Client: One target residue stands out: a proline on a strand, lying under the binder's third helix. What are we working with?

Consultant: The target is a putative pre-16S rRNA nuclease from the Patescibacteria group, possibly just one domain, and the binder is a 90-residue minibinder. Every structure and outcome here is a computer prediction, untested by experiment.

Client: These are the sequences.

Target: MNYLGIDYGEAKIGVALATGPLAEPLTTINTNNAIKILEQLIQKHQIDKIIIGLPDGPVKFQVEEFIQKLRTMNYELITIDETLSSHDAREKLLHTTQSKRRLIEHQVAAALILQNYLDSEVLK

Starting binder: DDEDEVFTKEEMEEALDANEKLLEELEIAFREKHSDKLEDPVEELKEKIDELPEEYDELDEDEEDVVRFMARAFRIAIAGERLLEAIKNQ

A model of the two together, with the target as the first chain:
Amino acid sequence: MNYLGIDYGEAKIGVALATGPLAEPLTTINTNNAIKILEQLIQKHQIDKIIIGLPDGPVKFQVEEFIQKLRTMNYELITIDETLSSHDAREKLLHTTQSKRRLIEHQVAAALILQNYLDSEVLK
Amino acid sequence: DDEDEVFTKEEMEEALDANEKLLEELEIAFREKHSDKLEDPVEELKEKIDELPEEYDELDEDEEDVVRFMARAFRIAIAGERLLEAIKNQ
Repeated sequence: MNYLGIDYGEAKIGVALATGPLAEPLTTINTNNAIKILEQLIQKHQIDKIIIGLPDGPVKFQVEEFIQKLRTMNYELITIDETLSSHDAREKLLHTTQSKRRLIEHQVAAALILQNYLDSEVLK
Repeated sequence: DDEDEVFTKEEMEEALDANEKLLEELEIAFREKHSDKLEDPVEELKEKIDELPEEYDELDEDEEDVVRFMARAFRIAIAGERLLEAIKNQ
């Protein structure tokens, strides 16, 4: 079973992939063209489930709109509370410059979101 | 100046070395506190860490490939630190 993890941001979306027990960063894409690119990734990697983090605050409305668009495409979607995944990614990267941190933080966060889901499924 | 910066070969090699050292710590800790529950995650992580040097040797100088490599190396390091903590706390 193949999983895609998503960390939604206003400008950038982080994408992660799991085909085994470990979730791995895949890519970062621009939010304004995300649906088209995600369709291509879903087909290329034969994705069975999409895991999306739900942030707190005003971005949550934008994430919910994005989820509604994805649901019209008949993909199995699972939302997960995005608690500390972006914070953990940022903390690991604090010793790097801001520009380098920006390059990878979203896709690392997406991998952590997906990993939290996979780990929770084992404990059931 | 920040816009032109990409991860250097030195930074990529530091990430390789950090993950190799982390694997050594994991193997020692797992040998001392073996757990059937954690066996598969530890083996999977070892495989991912062992793949990084080959990925580095095959890496093109393309910025996207360098970024992807570093994202994977950091992700693996985070997973390894979490596994090490789980082993020590069992």

Consultant: That proline is the target's P25. Each variant makes swaps in the binder and is compared with the reference, the best design so far.

Client: Take K48E+R75H. K48, in helix 2, forms a salt bridge with target E24. R75, in helix 3, lies against target P25, A111 and L112 and hydrogen-bonds to Q115 and the A23 backbone.

Consultant: It ranks better and becomes the reference. The binder shifts: E48 has no stable contact, and H75 keeps target P25, A111 and L112. A compact ring may suit that nonpolar patch, though neither swap is tested alone.

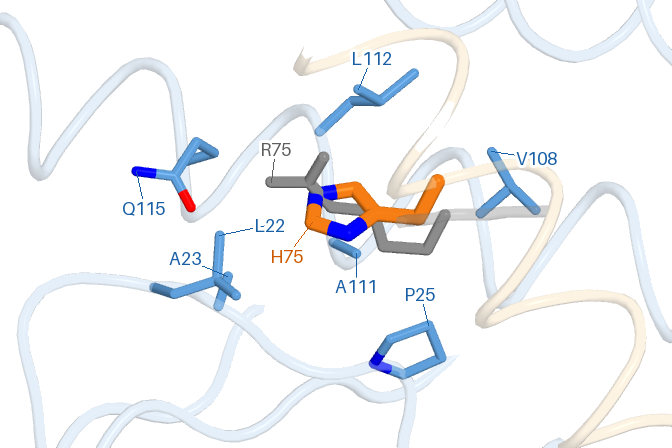
R75H near target P25, A111 and L112, with the old side chain gray, the new one orange and target residues blue. These views use one predicted model apiece and draw its polar contacts as dashes; the discussion ignores those that don't recur across predictions.

Client: What about I28V+A71E? I28, in helix 1, touches target P21; A71, in helix 3, touches target P25 and Q107.

Consultant: The pair scores far below the reference, with no reliable placement on the target. Burying a charge against the proline is a plausible cause, but the smaller valine could contribute.

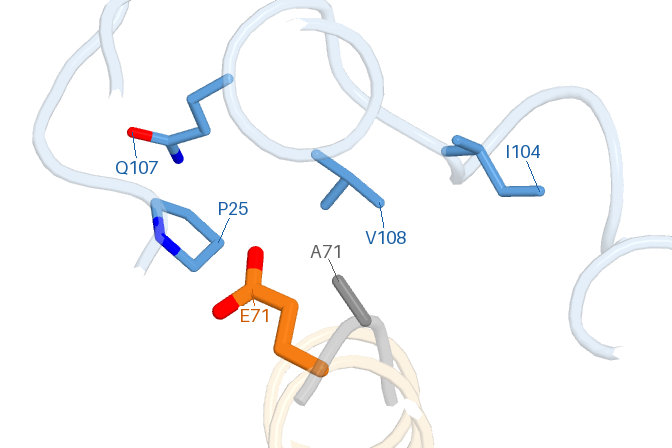
A71E beside target P25, I104, Q107 and V108.

Client: And L23R+E27R+H75Q+E81Y? L23 touches target L22, E27 sits near the like-charged target D119, H75 covers its nonpolar patch, and E81 pairs with target K92.

Consultant: This ranks far worse, and no convincing complex emerges. Giving up nonpolar packing and a salt bridge may outweigh any relief of repulsion, but the blame cannot be divided.

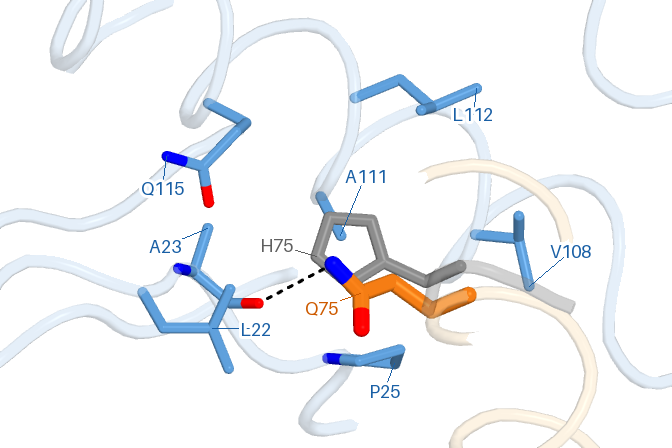
H75Q among target P25, A111, L112 and Q115.

Client: Suppose A71F comes alone, replacing the alanine against target P25 and Q107.

Consultant: It scores far below the reference, leaving the binder's position uncertain. Phenylalanine is uncharged, so the likely problem is size: the helix seems to approach the target too closely for a ring.

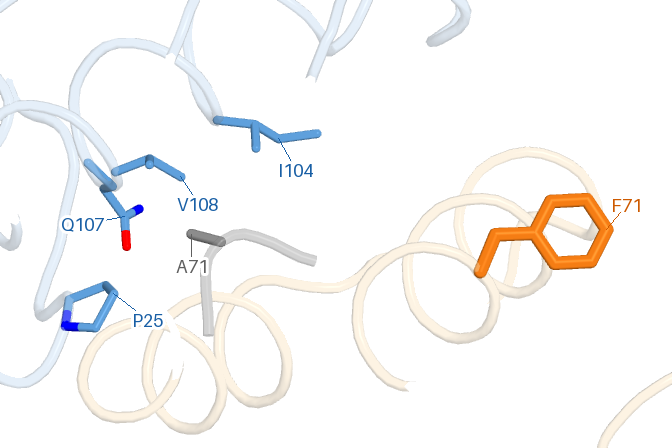
A71F overlaid on the earlier pose, near target P25, I104 and V108.

Client: How does E44A fare? E44, in helix 2, currently has no stable target contact.

Consultant: The ranking is about the same, so the reference stays. A44 makes no lasting contact either, though binder D57 gains a salt bridge to target K100. In this pose, the side chain appears to matter little.

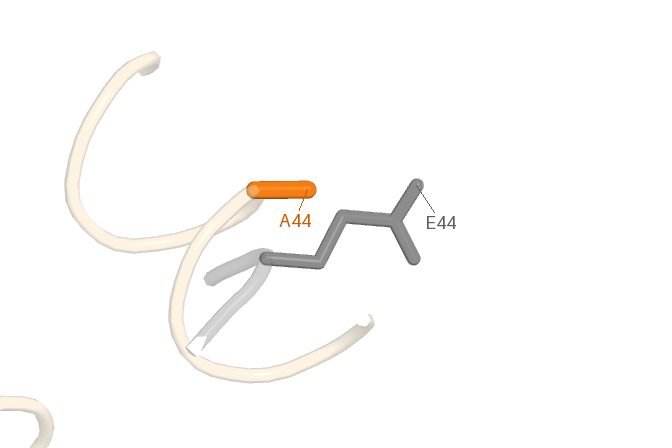
E44A, with no target residue close enough to draw.

Client: A77Q changes a helix 3 residue that also lacks a stable contact.

Consultant: That scores above the reference and is carried forward. Q77 rests against target K92 and hydrogen-bonds to it. Glutamine's length and amide oxygen probably let it reach a lysine that alanine cannot.

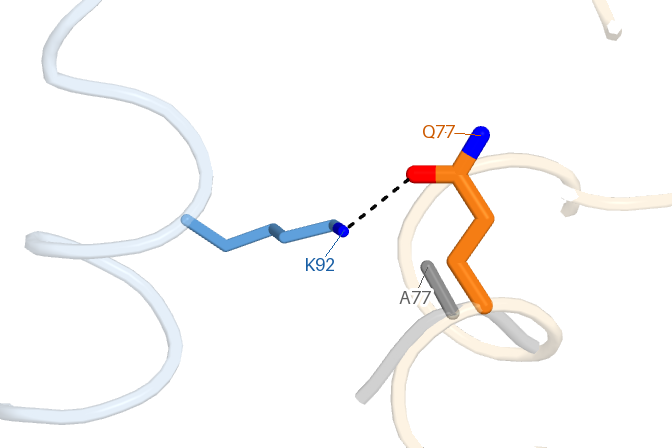
A77Q beside target K92.

Client: Consider E27R+E63R+Q77M+I78R. E27 is near target D119, E63 touches target K100 and L103, Q77 bonds to target K92, and I78 contacts both K92 and target L112.

Consultant: It ranks far worse, without a dependable pose. The arginines at 63 and 78 would face target lysines, and methionine cannot replace the amide's hydrogen bond. Any of these could be responsible.

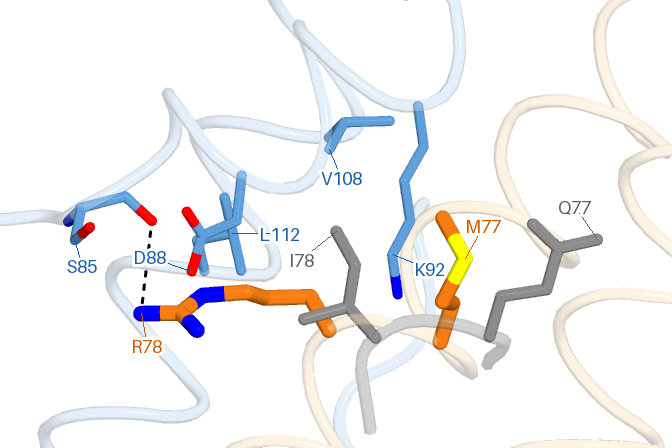
I78R and Q77M near target D88, K92 and L112.

Client: What of E55R+E63K+V67T+R68E? E55 hydrogen-bonds to target T97, E63 touches target K100 and L103, V67 touches those and I104, and R68 bonds to the target backbone at P25 and L26.

Consultant: The variant falls far below the reference. R55, K63 and E68 make no stable contacts, while T67 keeps target L103 and I104. Glutamate cannot donate hydrogen bonds to backbone carbonyls as arginine can, which may explain part of the drop.

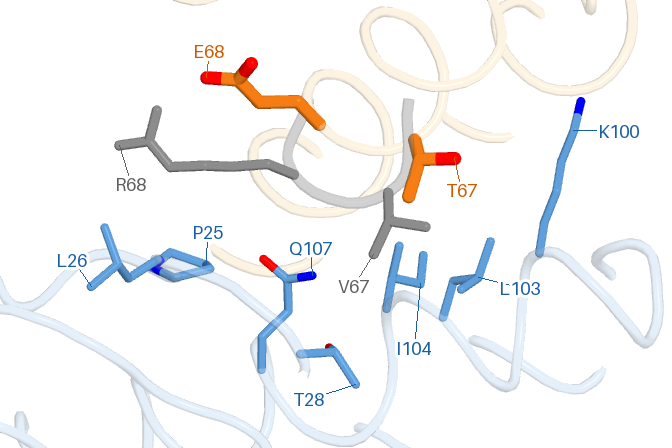
V67T and R68E near target P25, L26, L103 and I104.

Client: Then V6Y+A18E+P41L+A73V, in the opening loop and helices 1, 2 and 3 respectively. None of the old residues holds a target contact.

Consultant: Together they rank better, and all four enter the reference. The binder shifts, L41 settles against target P21 and L22, and Y6 makes a backbone hydrogen bond with target K100. Binder F7 and E11 also regain K100, while E18 and V73 have no stable contacts. Covering the target's nonpolar loop may help, but no swap earns sole credit.

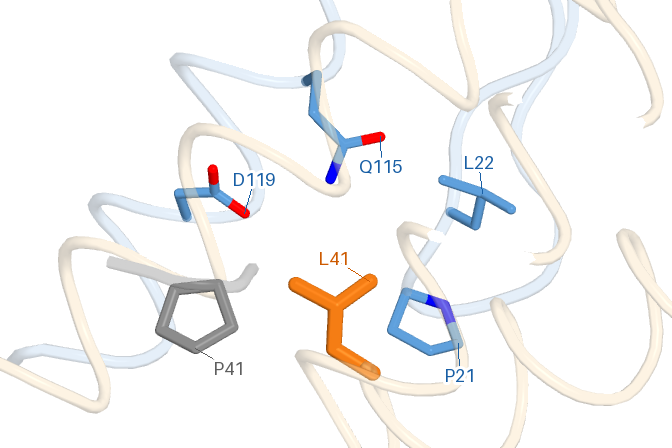
P41L near target P21 and L22.

Client: L45I exchanges one isomer for another in helix 2, where L45 touches target L22.

Consultant: It scores far below the reference. I45 loses that contact, the pose moves, and binder Y6, F7 and E11 let go of target K100. Leucine's particular shape may help seat the whole binder; isoleucine branches closer to the backbone.

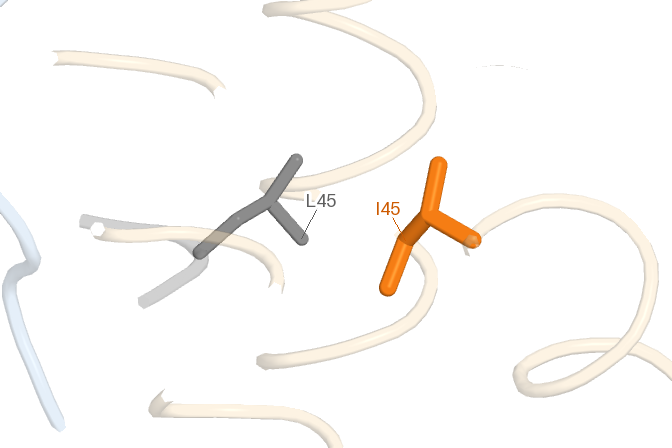
L45I, with no target residue near enough to show.

Client: And L38R+F74Y? L38, in helix 2, has no stable contact; F74, in helix 3, lies against target K92, L93 and I104.

Consultant: This pair ranks better and becomes the reference. R38 only grazes target L123, while Y74 keeps target L93 and I104. The ring preserves the nonpolar packing, but the contacts do not explain the gain.

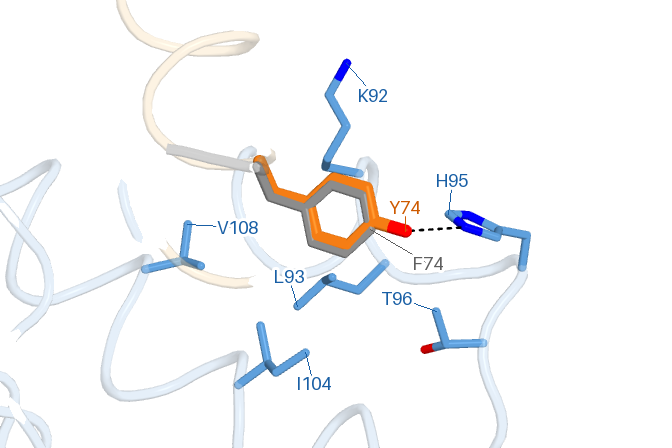
F74Y among target K92, L93, T96 and I104.

Client: What happens with L45M, again replacing the leucine against target L22?

Consultant: It ranks worse. M45 also loses the contact, the binder moves, and its F7 and E11 release target K100. As with isoleucine, being hydrophobic seems insufficient without leucine's shape.

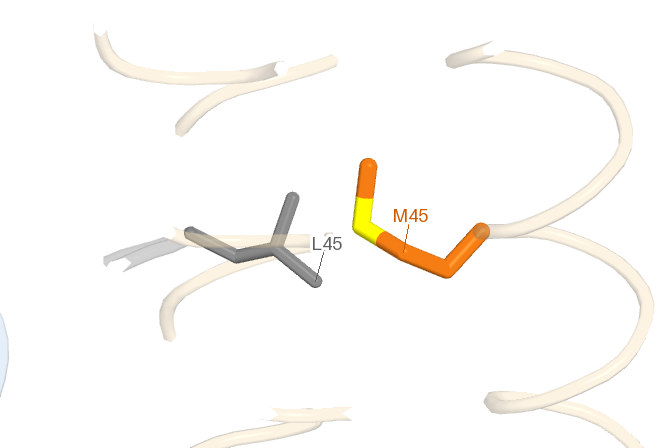
L45M, with no target residue within drawing range.

Client: Take E44L+Y74N. E44 now touches target P21 and L22, and Y74 covers target L93 and I104.

Consultant: These score far below the reference, and the predicted placement is unreliable. Small, polar asparagine would probably leave the ring's nonpolar patch uncovered, though L44 may share the blame.

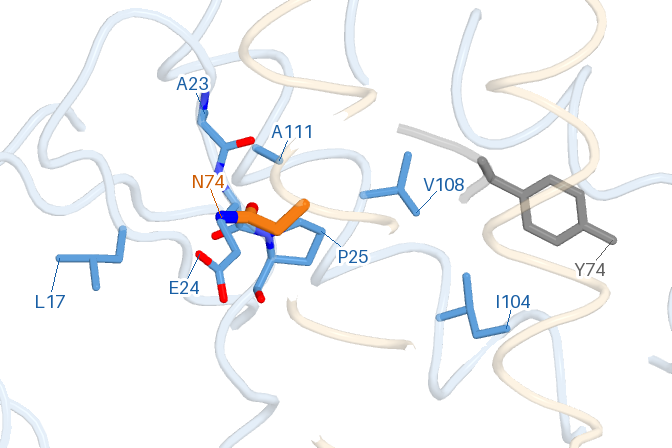
Y74N overlaid on the earlier pose, near target P25, I104 and V108.

Client: How about M70I+A71Y? M70, in helix 3, has no stable contact, and A71 meets target P25 and I104.

Consultant: The result ranks far worse. I70 just brushes target T96, and Y71 touches target P25, I104 and V108, but binder F7 and E11 lose their contacts. The ring may wedge the surfaces apart, consistent with every larger residue tried at 71, although I70 could contribute.

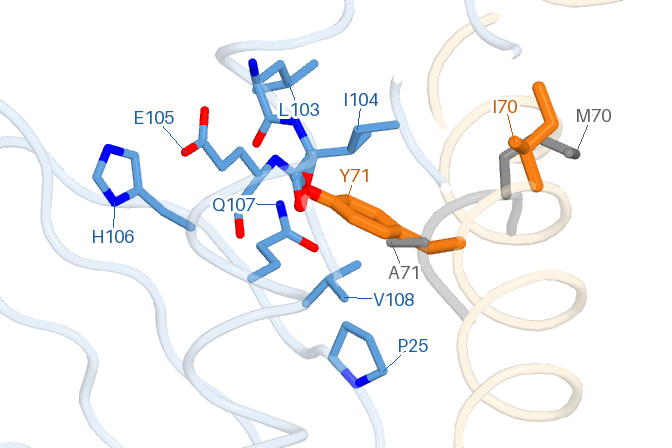
A71Y and M70I near target P25, I104 and V108.

Client: F7W enlarges the opening loop's ring, which rests on target K100 and I104.

Consultant: It scores level with the reference and is not kept. W7 touches the same residues. Binder R68 gains a salt bridge to target E24, while binder V67 loses target I104. This spot seems to accept either ring.

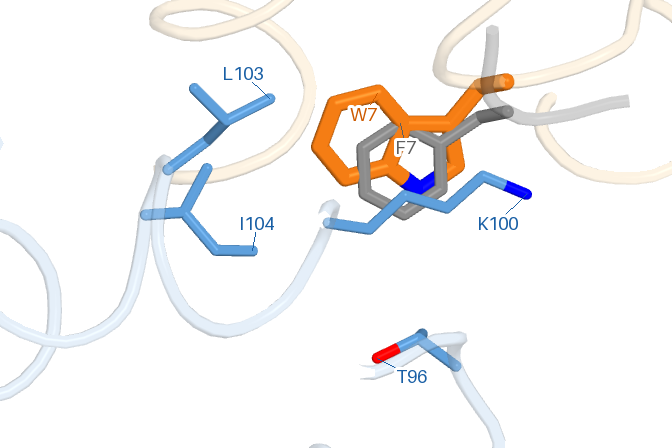
F7W beside target K100, L103 and I104.

Client: And K37L+E44F? K37, in helix 2, touches target L123 and hydrogen-bonds to its backbone; E44 lies on target P21 and L22.

Consultant: That scores below the reference. L37 has no stable contact, and F44 keeps both partners, but binder L41 loses target P21. Binder R38 gains a salt bridge to target D119. The lost hydrogen bond, or crowding by the ring, may outweigh that gain.

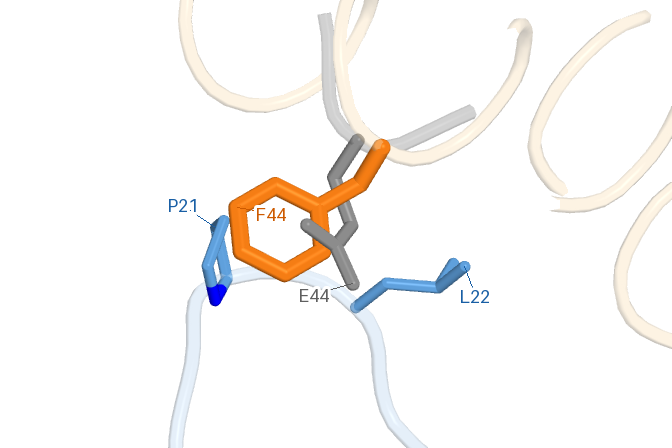
E44F beside target P21 and L22.

Client: Which design comes out best overall?

Consultant: The one carrying V6Y+A18E+L38R+P41L+K48E+A73V+F74Y+R75H+A77Q. It ranks far better than the start, with a confidently predicted interface.

Final binder: DDEDEYFTKEEMEEALDENEKLLEELEIAFREKHSDKREDLVEELKEEIDELPEEYDELDEDEEDVVRFMARVYHIQIAGERLLEAIKNQ

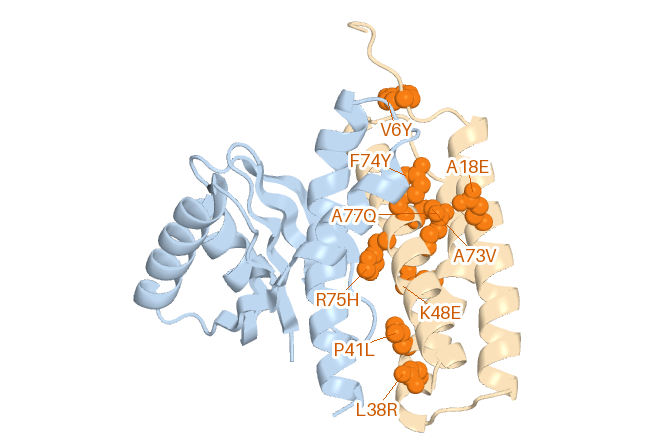
The final complex, with the target pale blue, the binder pale orange and changed side chains as orange spheres.

Client: So what does this target want from a binder?

Consultant: The predictions favor a closely seated helix 3, with small A71 against target P25 and I104, an aromatic ring at 74 over target L93 and I104, and H75 by target P25, A111 and L112. Nonpolar V67 and I78 flank that core. In helix 2, L41 and L45 cover the target's P21 and L22 loop, with leucine specifically preferred at 45.

Polar partners line the edges. Binder Q77 and E81 meet target K92, binder R82 pairs with target D88, and binder E11 pairs with target K100, which also takes a ring at binder position 7. Binder R68 and K37 hydrogen-bond to the target backbone.

Above all, avoid bulk at 71 and replacing L45. Judging only from combined swaps, also avoid a small polar residue at 74, positive charges facing the target's lysines, and removing those backbone hydrogen bonds.